# Editing a nanobody against the bacterial UPF0235 protein ENG29_02130

The nanobody covers a surface of the bacterial UPF0235 protein ENG29_02130 made of a strand, the loop that follows it, and a neighboring helix leading into the chain's tail. All the structures here are computer models of the two proteins together, and every binding outcome is predicted from them, not measured.

Target sequence: MAEVNVRVYPGSAIGSIKEATDTIIRIAIKEQAREGKANRALISFLSKALSIPKSRITIVRGNKSRDKVIRIEALRIEEIINRLNKKMKP

Starting nanobody: QVQLQESGGGLVQPGGSLRLSCAASGTIFGRNYVGWYRQAPGKERELVASIFTNGRLSYAESVEGRFTISRDNVKNTLYLQMNSLKPEDTAMYYCRDFRSGSWGQGTQVTVSS

Co-folded model of the target and the binder:
Amino acid sequence: MAEVNVRVYPGSAIGSIKEATDTIIRIAIKEQAREGKANRALISFLSKALSIPKSRITIVRGNKSRDKVIRIEALRIEEIINRLNKKMKP
Amino acid sequence: QVQLQESGGGLVQPGGSLRLSCAASGTIFGRNYVGWYRQAPGKERELVASIFTNGRLSYAESVEGRFTISRDNVKNTLYLQMNSLKPEDTAMYYCRDFRSGSWGQGTQVTVSS
């Protein structure tokens, strides 16, 4: 289990991972920051990118903020970063 | 713009050693999360070794005890010392600066019996 700092960029043209390090993960999502839509989209994005069920992903801090702390169950931080970086092509 | 250039690959017999280097420009490795990946034919890239921003080292289980990651902040260069090489270590090896998301072009390591 790991907790990671995530900065969200809602309303982007394309969902993407902008940065994935041990101190910050920066994610652009298409959805606007409205009434949990951005949060659901973020969880969906991470579930797909990490190949884990949504039930393993919890926003533990920053539900209404672009700066969030997210708990990811059953993965160490090294593997989280590894999987995210595999999705980031040159 | 960040540019990474790997070198030091080659052909080596099983049990041999190689030292890979990655020279960087446009970034300073000294406090970045940095690492080495490898990709064998027909396989996905895998993280082999990394240095966290706090200096902690991490290794894939398959190379722990045989490979050593280090960096020289004066030369702005990341190294991978590879000892006791096995045919299974044959792959293209890539350097990565995780802050910028940059990859190098890779250096081939071939371990042939």
């Amino acid at each position: 289990m790991a907790e990671v700092n995530v900065r969200v960029y809602p309303g982007s043209a394309i969902g993407s991972i902008k940065e994935a390090t041990d101190t910050i993960i920066r994610i652009a999502i298409k959805e606007q920051a409205r009434e949990g839509k951005a949060n659901r989209a973020l969880i969906s994005f991470l579930s797909k990118a990490l190949s884990i069920p949504k039930s393993r992903i919890t926003i533990v801090r920053g539900n209404k903020s672009r700066d969030k702390v997210i708990r990811i169950e059953a993965l160490r931080i090294e593997e989280i970063i590894n999987r995210l970086n595999k999705k980031m092509k040159p | 713009q960040v540019q990474l250039q790997e070198s030091g690959g080659g052909l080596v017999q099983p049990g041999g050693s190689l030292r890979l280097s990655c020279a960087a420009s446009g970034t300073i490795f000294g406090r970045n999360y940095v690492g080495w990946y490898r990709q064998a034919p027909g396989k996905e890239r895998e993280l082999v070794a990394s240095i966290f921003t706090n200096g902690r080292l991490s290794y894939a289980e398959s190379v722990e005890g045989r490979f050593t990651i280090s960096r020289d902040n004066v030369k702005n260069t990341l190294y991978l010392q590879m000892n006791s090489l096995k045919p299974e270590d044959t792959a293209m090896y890539y350097c990565r600066d995780f802050r910028s998301g940059s990859w190098g072009q890779g250096t081939q390591v071939t371990v042939s019996s």

Residues are numbered sequentially along each chain, not by an antibody scheme. Of the nanobody's three binding loops, CDR1 initially rests Tyr33 on target Thr21, Asp22 and Ile81. CDR2 brings Phe52, Thr53 and Arg56 to the acidic patch around target Asp22 and Glu78, while CDR3 sets Arg96 and Phe98 against the helix. Framework residues also meet the helix and tail.

Each design edits the reference, meaning the best nanobody so far, and is compared with it. Edits carry forward only when a design becomes the reference.

## Design 1: Phe52His/Phe98Leu

What happens when phenylalanines in CDR2 and CDR3 become histidine and leucine?

Result: Phe52His/Phe98Leu is predicted to bind worse. In the reference, Phe52 lies against target Asp22, Ile77 and Glu78, and Phe98 against target Ile81 and Asn85. The edited nanobody cannot be placed reliably, so neither edit can be singled out.

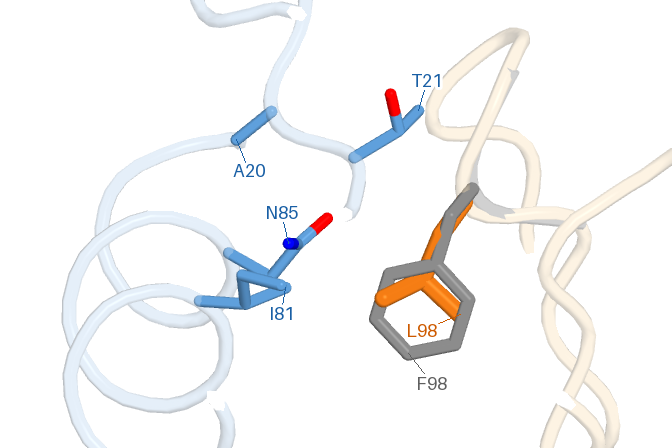
Phe98Leu laid onto the reference pose, with the old side chain gray, the new one orange, and target Ala20, Thr21, Ile81 and Asn85 blue. In every panel, a dashed line is a polar contact in that particular model; the discussion ignores those that don't recur across predictions.

## Design 2: Phe98Gly

What if position 98 in CDR3 has no side chain?

Result: Phe98Gly is expected to enhance affinity, and this design becomes the reference. The ring's packing on target Ile81 and Asn85 gives way to a hydrogen bond between the backbones of Gly98 and target Ala20. Small, flexible glycine probably lets the loop approach the strand. Binder Tyr33 leaves target Asp22 and gains contacts with Asn82 and Asn85, while binder Glu44 loses its salt bridge to target Lys86.

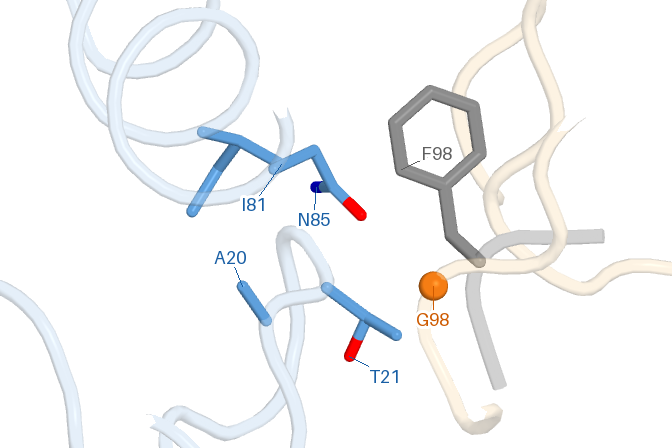
Phe98Gly beside target Ala20, Thr21, Ile81 and Asn85.

## Design 3: Phe52Ala/Thr53Ser

How does CDR2 fare with two smaller side chains?

Result: Predicted binding is worse with Phe52Ala/Thr53Ser. Phe52 covers target Asp22, Glu78 and Ile81 in the reference, whereas alanine only grazes Asp22. Ser53 keeps threonine's hydrogen bonds to target Asp22 but loses its packing on Asp22 and Thr23. Together, the edits suggest that this patch needs packing as well as hydrogen bonds.

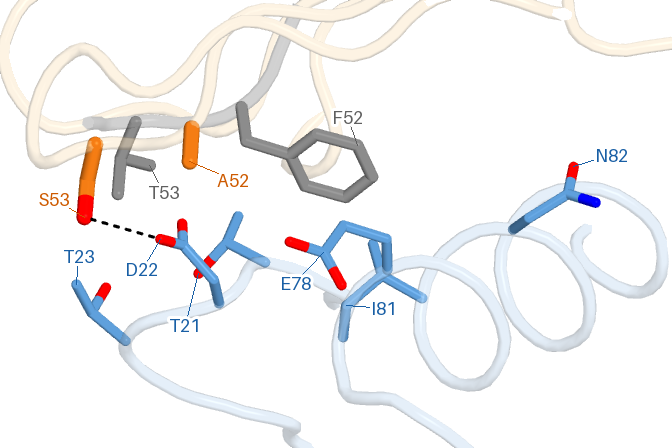
Phe52Ala/Thr53Ser near target Asp22, Thr23, Glu78 and Ile81.

## Design 4: Tyr33Val

What does exchanging the CDR1 tyrosine for valine do?

Result: Tyr33Val is expected to reduce affinity. Valine retains contact with target Thr21 and Ile81, but lacks tyrosine's packing on Asn85 and hydrogen bond to Asn82. It seems too short to span the site, and a restored salt bridge between binder Glu44 and target Lys86 does not compensate.

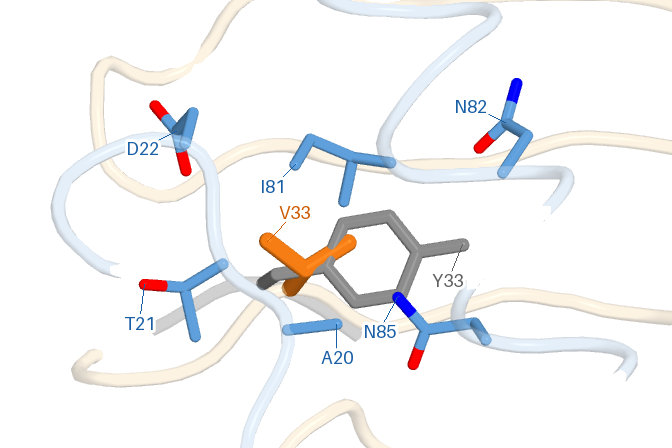
Tyr33Val with target Thr21, Ile81, Asn82 and Asn85.

## Design 5: Phe52Ser/Thr53Trp

Suppose the aromatic bulk in CDR2 moves one position along?

Result: Phe52Ser/Thr53Trp is predicted to bind far worse. No dependable pose emerges, but the edits remove both the ring that covers target Glu78 and Ile81 and the threonine hydroxyl that bonds to target Asp22. Tryptophan may also be too large beside the target loop.

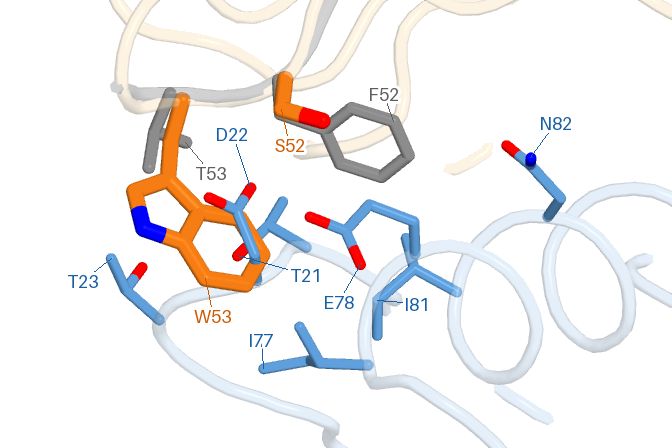
Phe52Ser/Thr53Trp laid onto the reference pose near target Asp22, Thr23, Glu78 and Ile81.

## Design 6: Phe52His

How does histidine at position 52 behave on its own?

Result: A large reduction in affinity is expected from Phe52His. The new complex is too uncertain to show what replaces the packing on target Asp22, Glu78 and Ile81. Histidine's smaller, more polar ring may be a poor match for the nonpolar parts of those side chains.

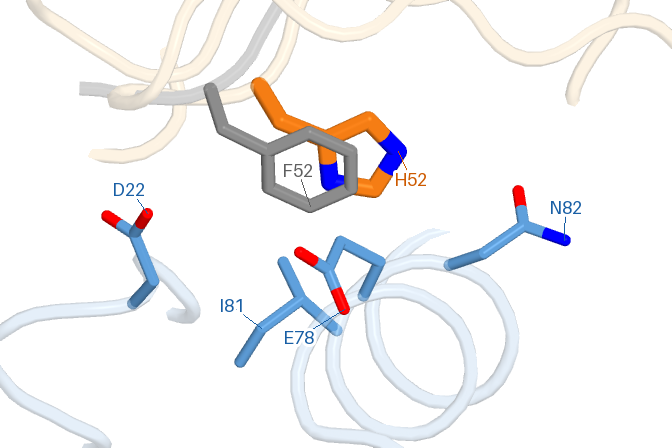
Phe52His among target Asp22, Glu78, Ile81 and Asn82.

## Design 7: Arg99Leu/Ser102Asn

What follows from placing leucine and asparagine further along CDR3?

Result: Arg99Leu/Ser102Asn is predicted to bind worse. Leucine, like arginine, lies against target Glu19, but offers no positive charge to complement it. Asn102 loses serine's faint contact with target Pro90, and binder Arg96 stops packing on target Asn85 and Met88. Either edit could be responsible.

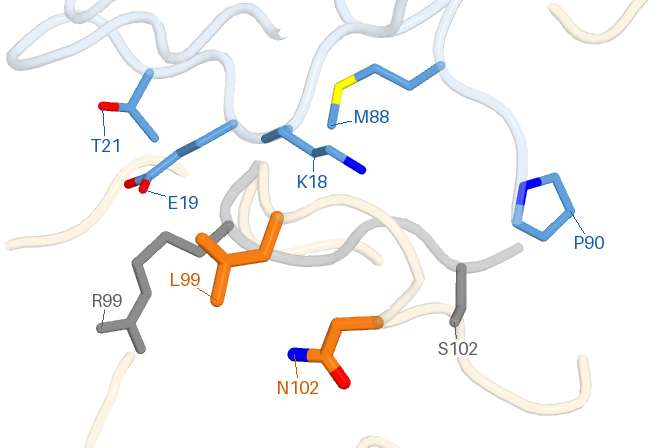
Arg99Leu/Ser102Asn with target Glu19, Met88 and Pro90.

## Design 8: Tyr33Asp/Arg99Tyr

What if CDR1 gains an acid while CDR3 trades arginine for tyrosine?

Result: Tyr33Asp/Arg99Tyr is expected to reduce affinity sharply, and its placement is uncertain. The edits remove the ring spanning target Thr21, Ile81 and Asn85 and the positive charge beside target Glu19. A more negative binder plausibly suits this partly acidic surface less well.

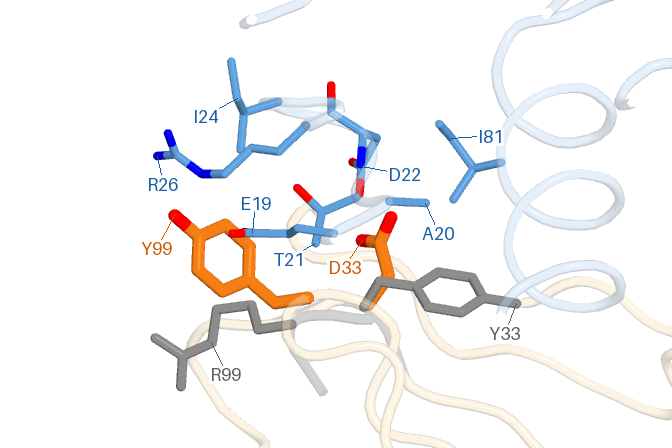
Tyr33Asp/Arg99Tyr laid onto the reference pose near target Glu19, Thr21, Asp22 and Ile81.

## Design 9: Gly98Ser/Arg99Tyr

How does the same CDR3 tyrosine fare next to a serine?

Result: Much worse binding is predicted for Gly98Ser/Arg99Tyr. A side chain at 98 might disturb the backbone bond to target Ala20, and tyrosine might pair less well than arginine with target Glu19. Without a trustworthy pose, both ideas remain conjecture.

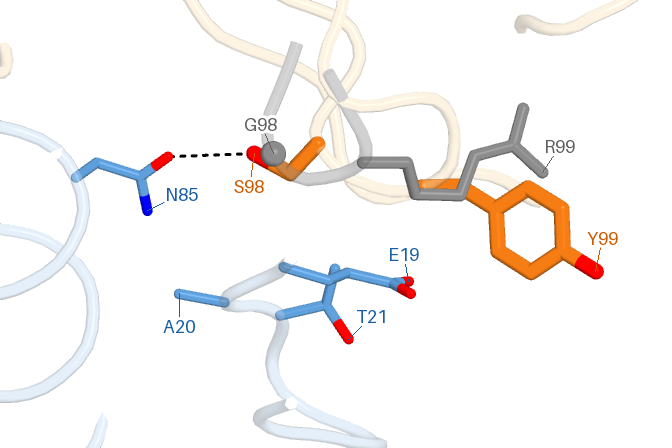
Gly98Ser/Arg99Tyr beside target Glu19, Ala20, Thr21 and Asn85.

## Design 10: Phe52Leu/Ser58Phe

What happens when CDR2 gives up a ring at 52 and acquires one at 58?

Result: Phe52Leu/Ser58Phe is predicted to bind worse. Leu52 still meets target Asp22 and Glu78 but misses Ile81. Position 58 goes from brushing target Asn82 to packing on Glu78, while binder Tyr33 loses its contacts with target Asn82 and Asn85. The added ring apparently does not offset these losses.

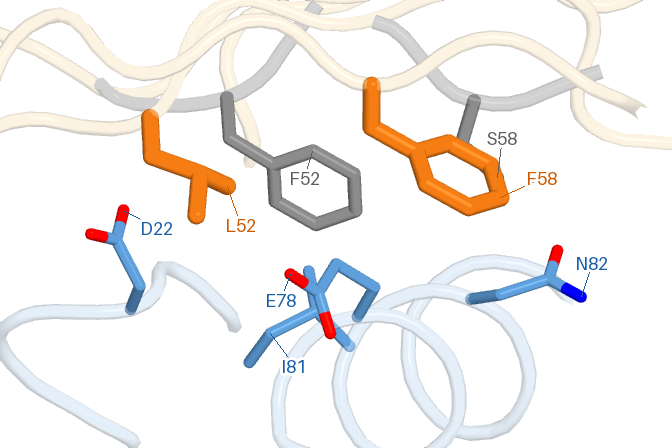
Phe52Leu/Ser58Phe with target Asp22, Glu78, Ile81 and Asn82.

## Design 11: Arg96Ser/Asp97Asn

What comes of making two oppositely charged CDR3 neighbors neutral?

Result: Arg96Ser/Asp97Asn is predicted to bind better, and both edits join Gly98 in the reference. Serine gives up arginine's hydrogen bond to target Asn85 and its packing on Asn85 and Met88, while position 97 shifts a marginal contact from target Asn85 to Thr21. These local changes do not explain the gain. New hydrogen bonds from binder Arg45 to the backbone of target Asn85 and Met88 may contribute, although binder Tyr33 and Tyr37 lose helix contacts.

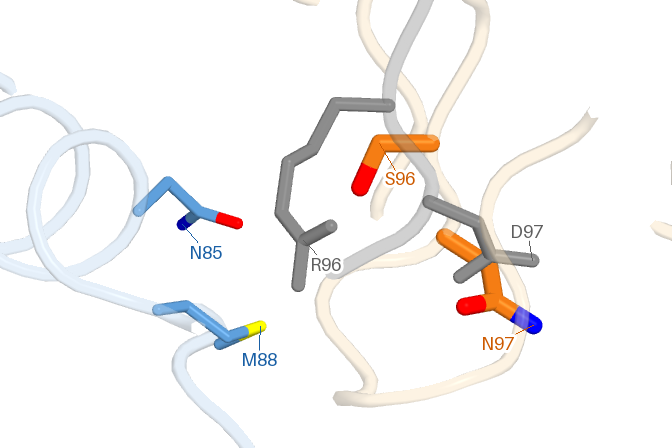
Arg96Ser/Asp97Asn near target Asn85 and Met88.

## Design 12: Ser96Lys/Asn97Ser

What if those same positions become lysine and serine?

Result: Ser96Lys/Asn97Ser is expected to enhance affinity, making this design the reference. Where Ser96 hardly reaches target Asn85, lysine packs against it and forms a hydrogen bond, as suits a long chain tipped with an amine. Ser97 only skims that residue. Binder Tyr33 regains target Asn85, and binder Tyr37 shifts to target Asn82 and Lys86, though binder Arg45 loses its recently gained bonds.

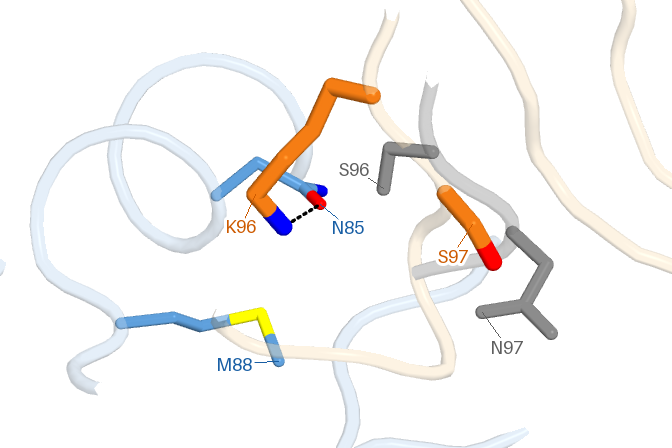
Ser96Lys/Asn97Ser near target Asn85 and Met88.

## Design 13: Thr53Ser/Gly98Arg

How does an arginine in CDR3 combine with a serine in CDR2?

Result: Thr53Ser/Gly98Arg is predicted to bind far worse. Arg98 forms a salt bridge with target Glu19 and packs on Glu19 and Ile24, but the backbone bond to Ala20 disappears. Ser53 again keeps its hydrogen bonds while losing packing on target Asp22 and Thr23. A new salt bridge need not repay the contacts lost alongside it.

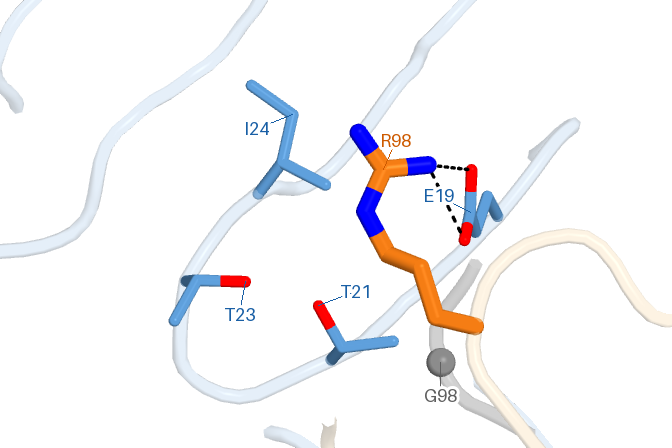
Gly98Arg near target Glu19, Thr21, Thr23 and Ile24, with the reference binder laid onto the new pose.

## Design 14: Gly98Ile/Ser102Met

What do two hydrophobic side chains in CDR3 do?

Result: Affinity is expected to fall steeply with Gly98Ile/Ser102Met, and the model settles on no clear arrangement. Branched isoleucine may obstruct the backbone's approach to target Ala20. Ser102 makes only slight contact with target Pro90, but an effect of methionine cannot be excluded.

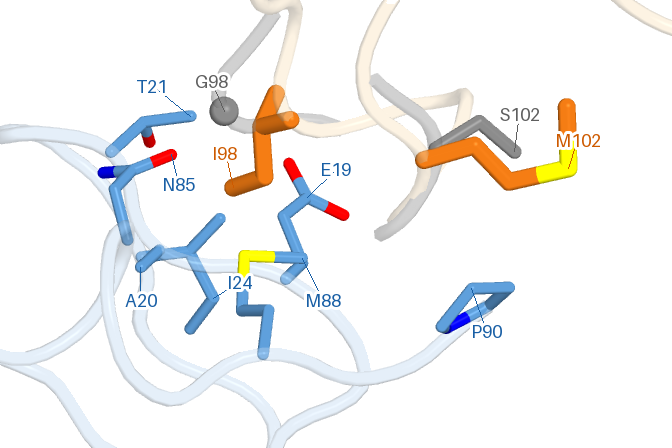
Gly98Ile/Ser102Met laid onto the reference pose near target Glu19, Ala20, Met88 and Pro90.

## Design 15: Lys96Ser

What if position 96 returns to serine while Ser97 stays?

Result: Lys96Ser is predicted to bind much worse. Lysine's hydrogen bond and packing with target Asn85 vanish, and serine finds no lasting partner. Binder Tyr33 also loses target Asn85. This points to lysine as important to the gain in design 12. Serine's success in design 11 comes with a different neighbor and a different reference.

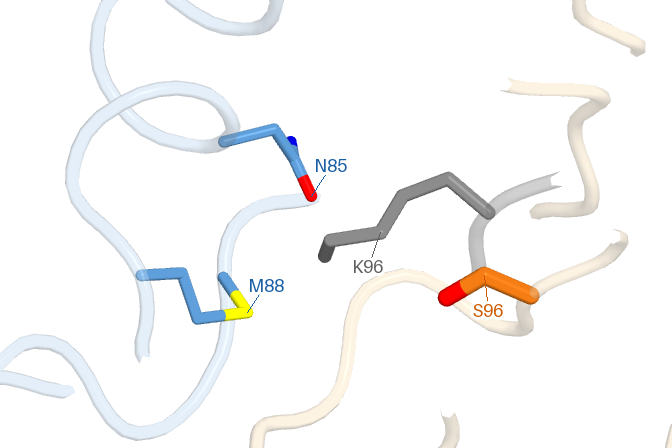
Lys96Ser with target Asn85 and Met88.

## Design 16: Lys96Leu

How does a nonpolar side chain compare at the same position?

Result: Lys96Leu is expected to reduce affinity greatly. Leucine preserves the packing on target Asn85 but cannot supply the hydrogen bond, and new contacts from binder Trp103 to target Met88 and Pro90 do not make up for it. In this setting, lysine's charged tip appears to matter more than bulk alone.

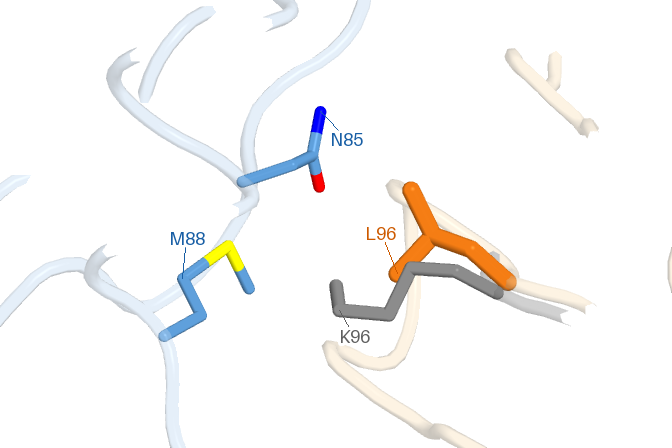
Lys96Leu with target Asn85 and Met88.

## Design 17: Tyr33His/Asn54Gln

What is the effect of a smaller ring in CDR1 and a longer amide in CDR2?

Result: Far worse binding is predicted for Tyr33His/Asn54Gln. Histidine keeps target Thr21 and Ile81 but loses Asn85. Binder Lys96 also stops packing there, and binder Tyr37 loses its bond to target Asn82. Position 54 stays at the fringe of target Asp22, so histidine is the likelier cause, though it is not tested alone.

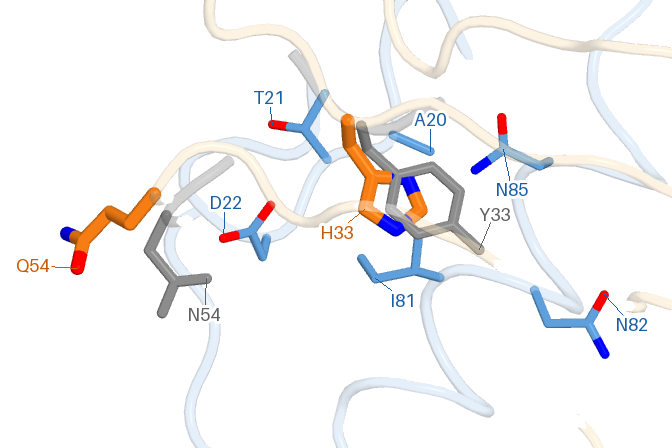
Tyr33His/Asn54Gln among target Thr21, Asp22, Ile81, Asn82 and Asn85.

## Design 18: Phe52Leu/Ser100Thr

How does leucine at 52 fare alongside a threonine in CDR3?

Result: Phe52Leu/Ser100Thr is expected to reduce affinity. Leucine meets target Asp22 and Glu78, just as phenylalanine does in this reference, and position 100 still only brushes target Met88. The contacts leave the difference unexplained.

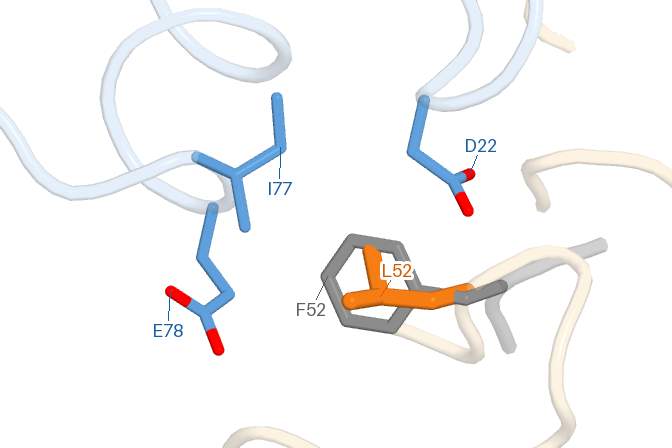
Phe52Leu beside target Asp22, Ile77 and Glu78.

## Design 19: Tyr33Phe/Gly98Phe

What happens with phenylalanine at both 33 in CDR1 and 98 in CDR3?

Result: Tyr33Phe/Gly98Phe is predicted to bind far worse, with no reliable placement. Restoring Phe98 reverses the edit that brings the backbone bond to target Ala20, which probably contributes. The cost of removing the hydroxyl from the ring on target Thr21, Ile81 and Asn85 cannot be separated out.

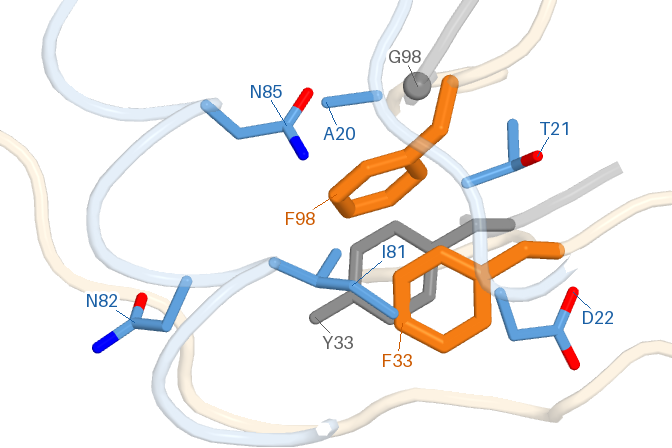
Tyr33Phe/Gly98Phe with target Ala20, Thr21, Ile81 and Asn85.

## The resulting nanobody

The best overall is design 12, which carries Arg96Lys/Asp97Ser/Phe98Gly relative to the start. It is predicted to bind far better than the starting nanobody, and its interface is modeled with confidence.

Final sequence: QVQLQESGGGLVQPGGSLRLSCAASGTIFGRNYVGWYRQAPGKERELVASIFTNGRLSYAESVEGRFTISRDNVKNTLYLQMNSLKPEDTAMYYCKSGRSGSWGQGTQVTVSS

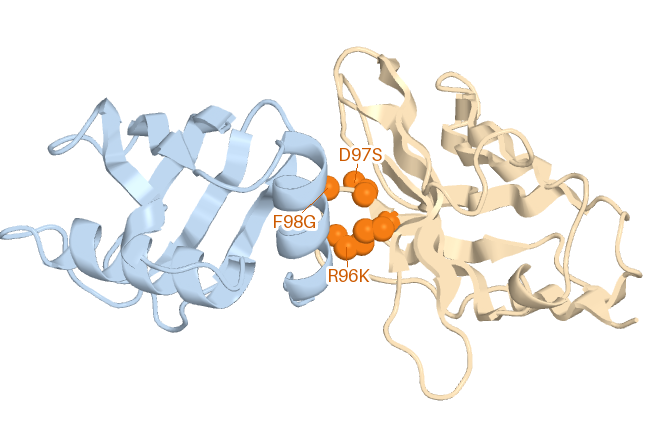
The whole final complex, with the target pale blue, the binder pale orange and the side chains changed by Arg96Lys/Asp97Ser/Phe98Gly as orange spheres.

## What does this target want from a binder?

Along the strand, the predictions favor a close backbone approach, with binder Gly98 bonded to target Ala20 and binder Arg99 beside target Glu19. On the helix, they favor a long hydrogen-bond donor, binder Lys96, reaching target Asn85. With Ser97 next to it, neither serine nor leucine can stand in.

They also favor large aromatic rings at binder positions 33 and 52: tyrosine spanning target Thr21, Ile81 and Asn85, and phenylalanine against target Asp22 and Glu78. Binder Thr53 supplies both hydrogen bonds and packing at the target loop, although its edits are never tested alone. Unedited supporting contacts include the salt bridge from binder Arg56 to target Glu78, and framework Tyr37, Arg45 and Leu47 around target Asn82 and Lys86.

The predictions argue against giving binder position 98 a side chain, shrinking the rings at 33 or 52, or removing the lysine at 96. An extra contact elsewhere, even a salt bridge, is no assurance of better predicted affinity when these features are lost.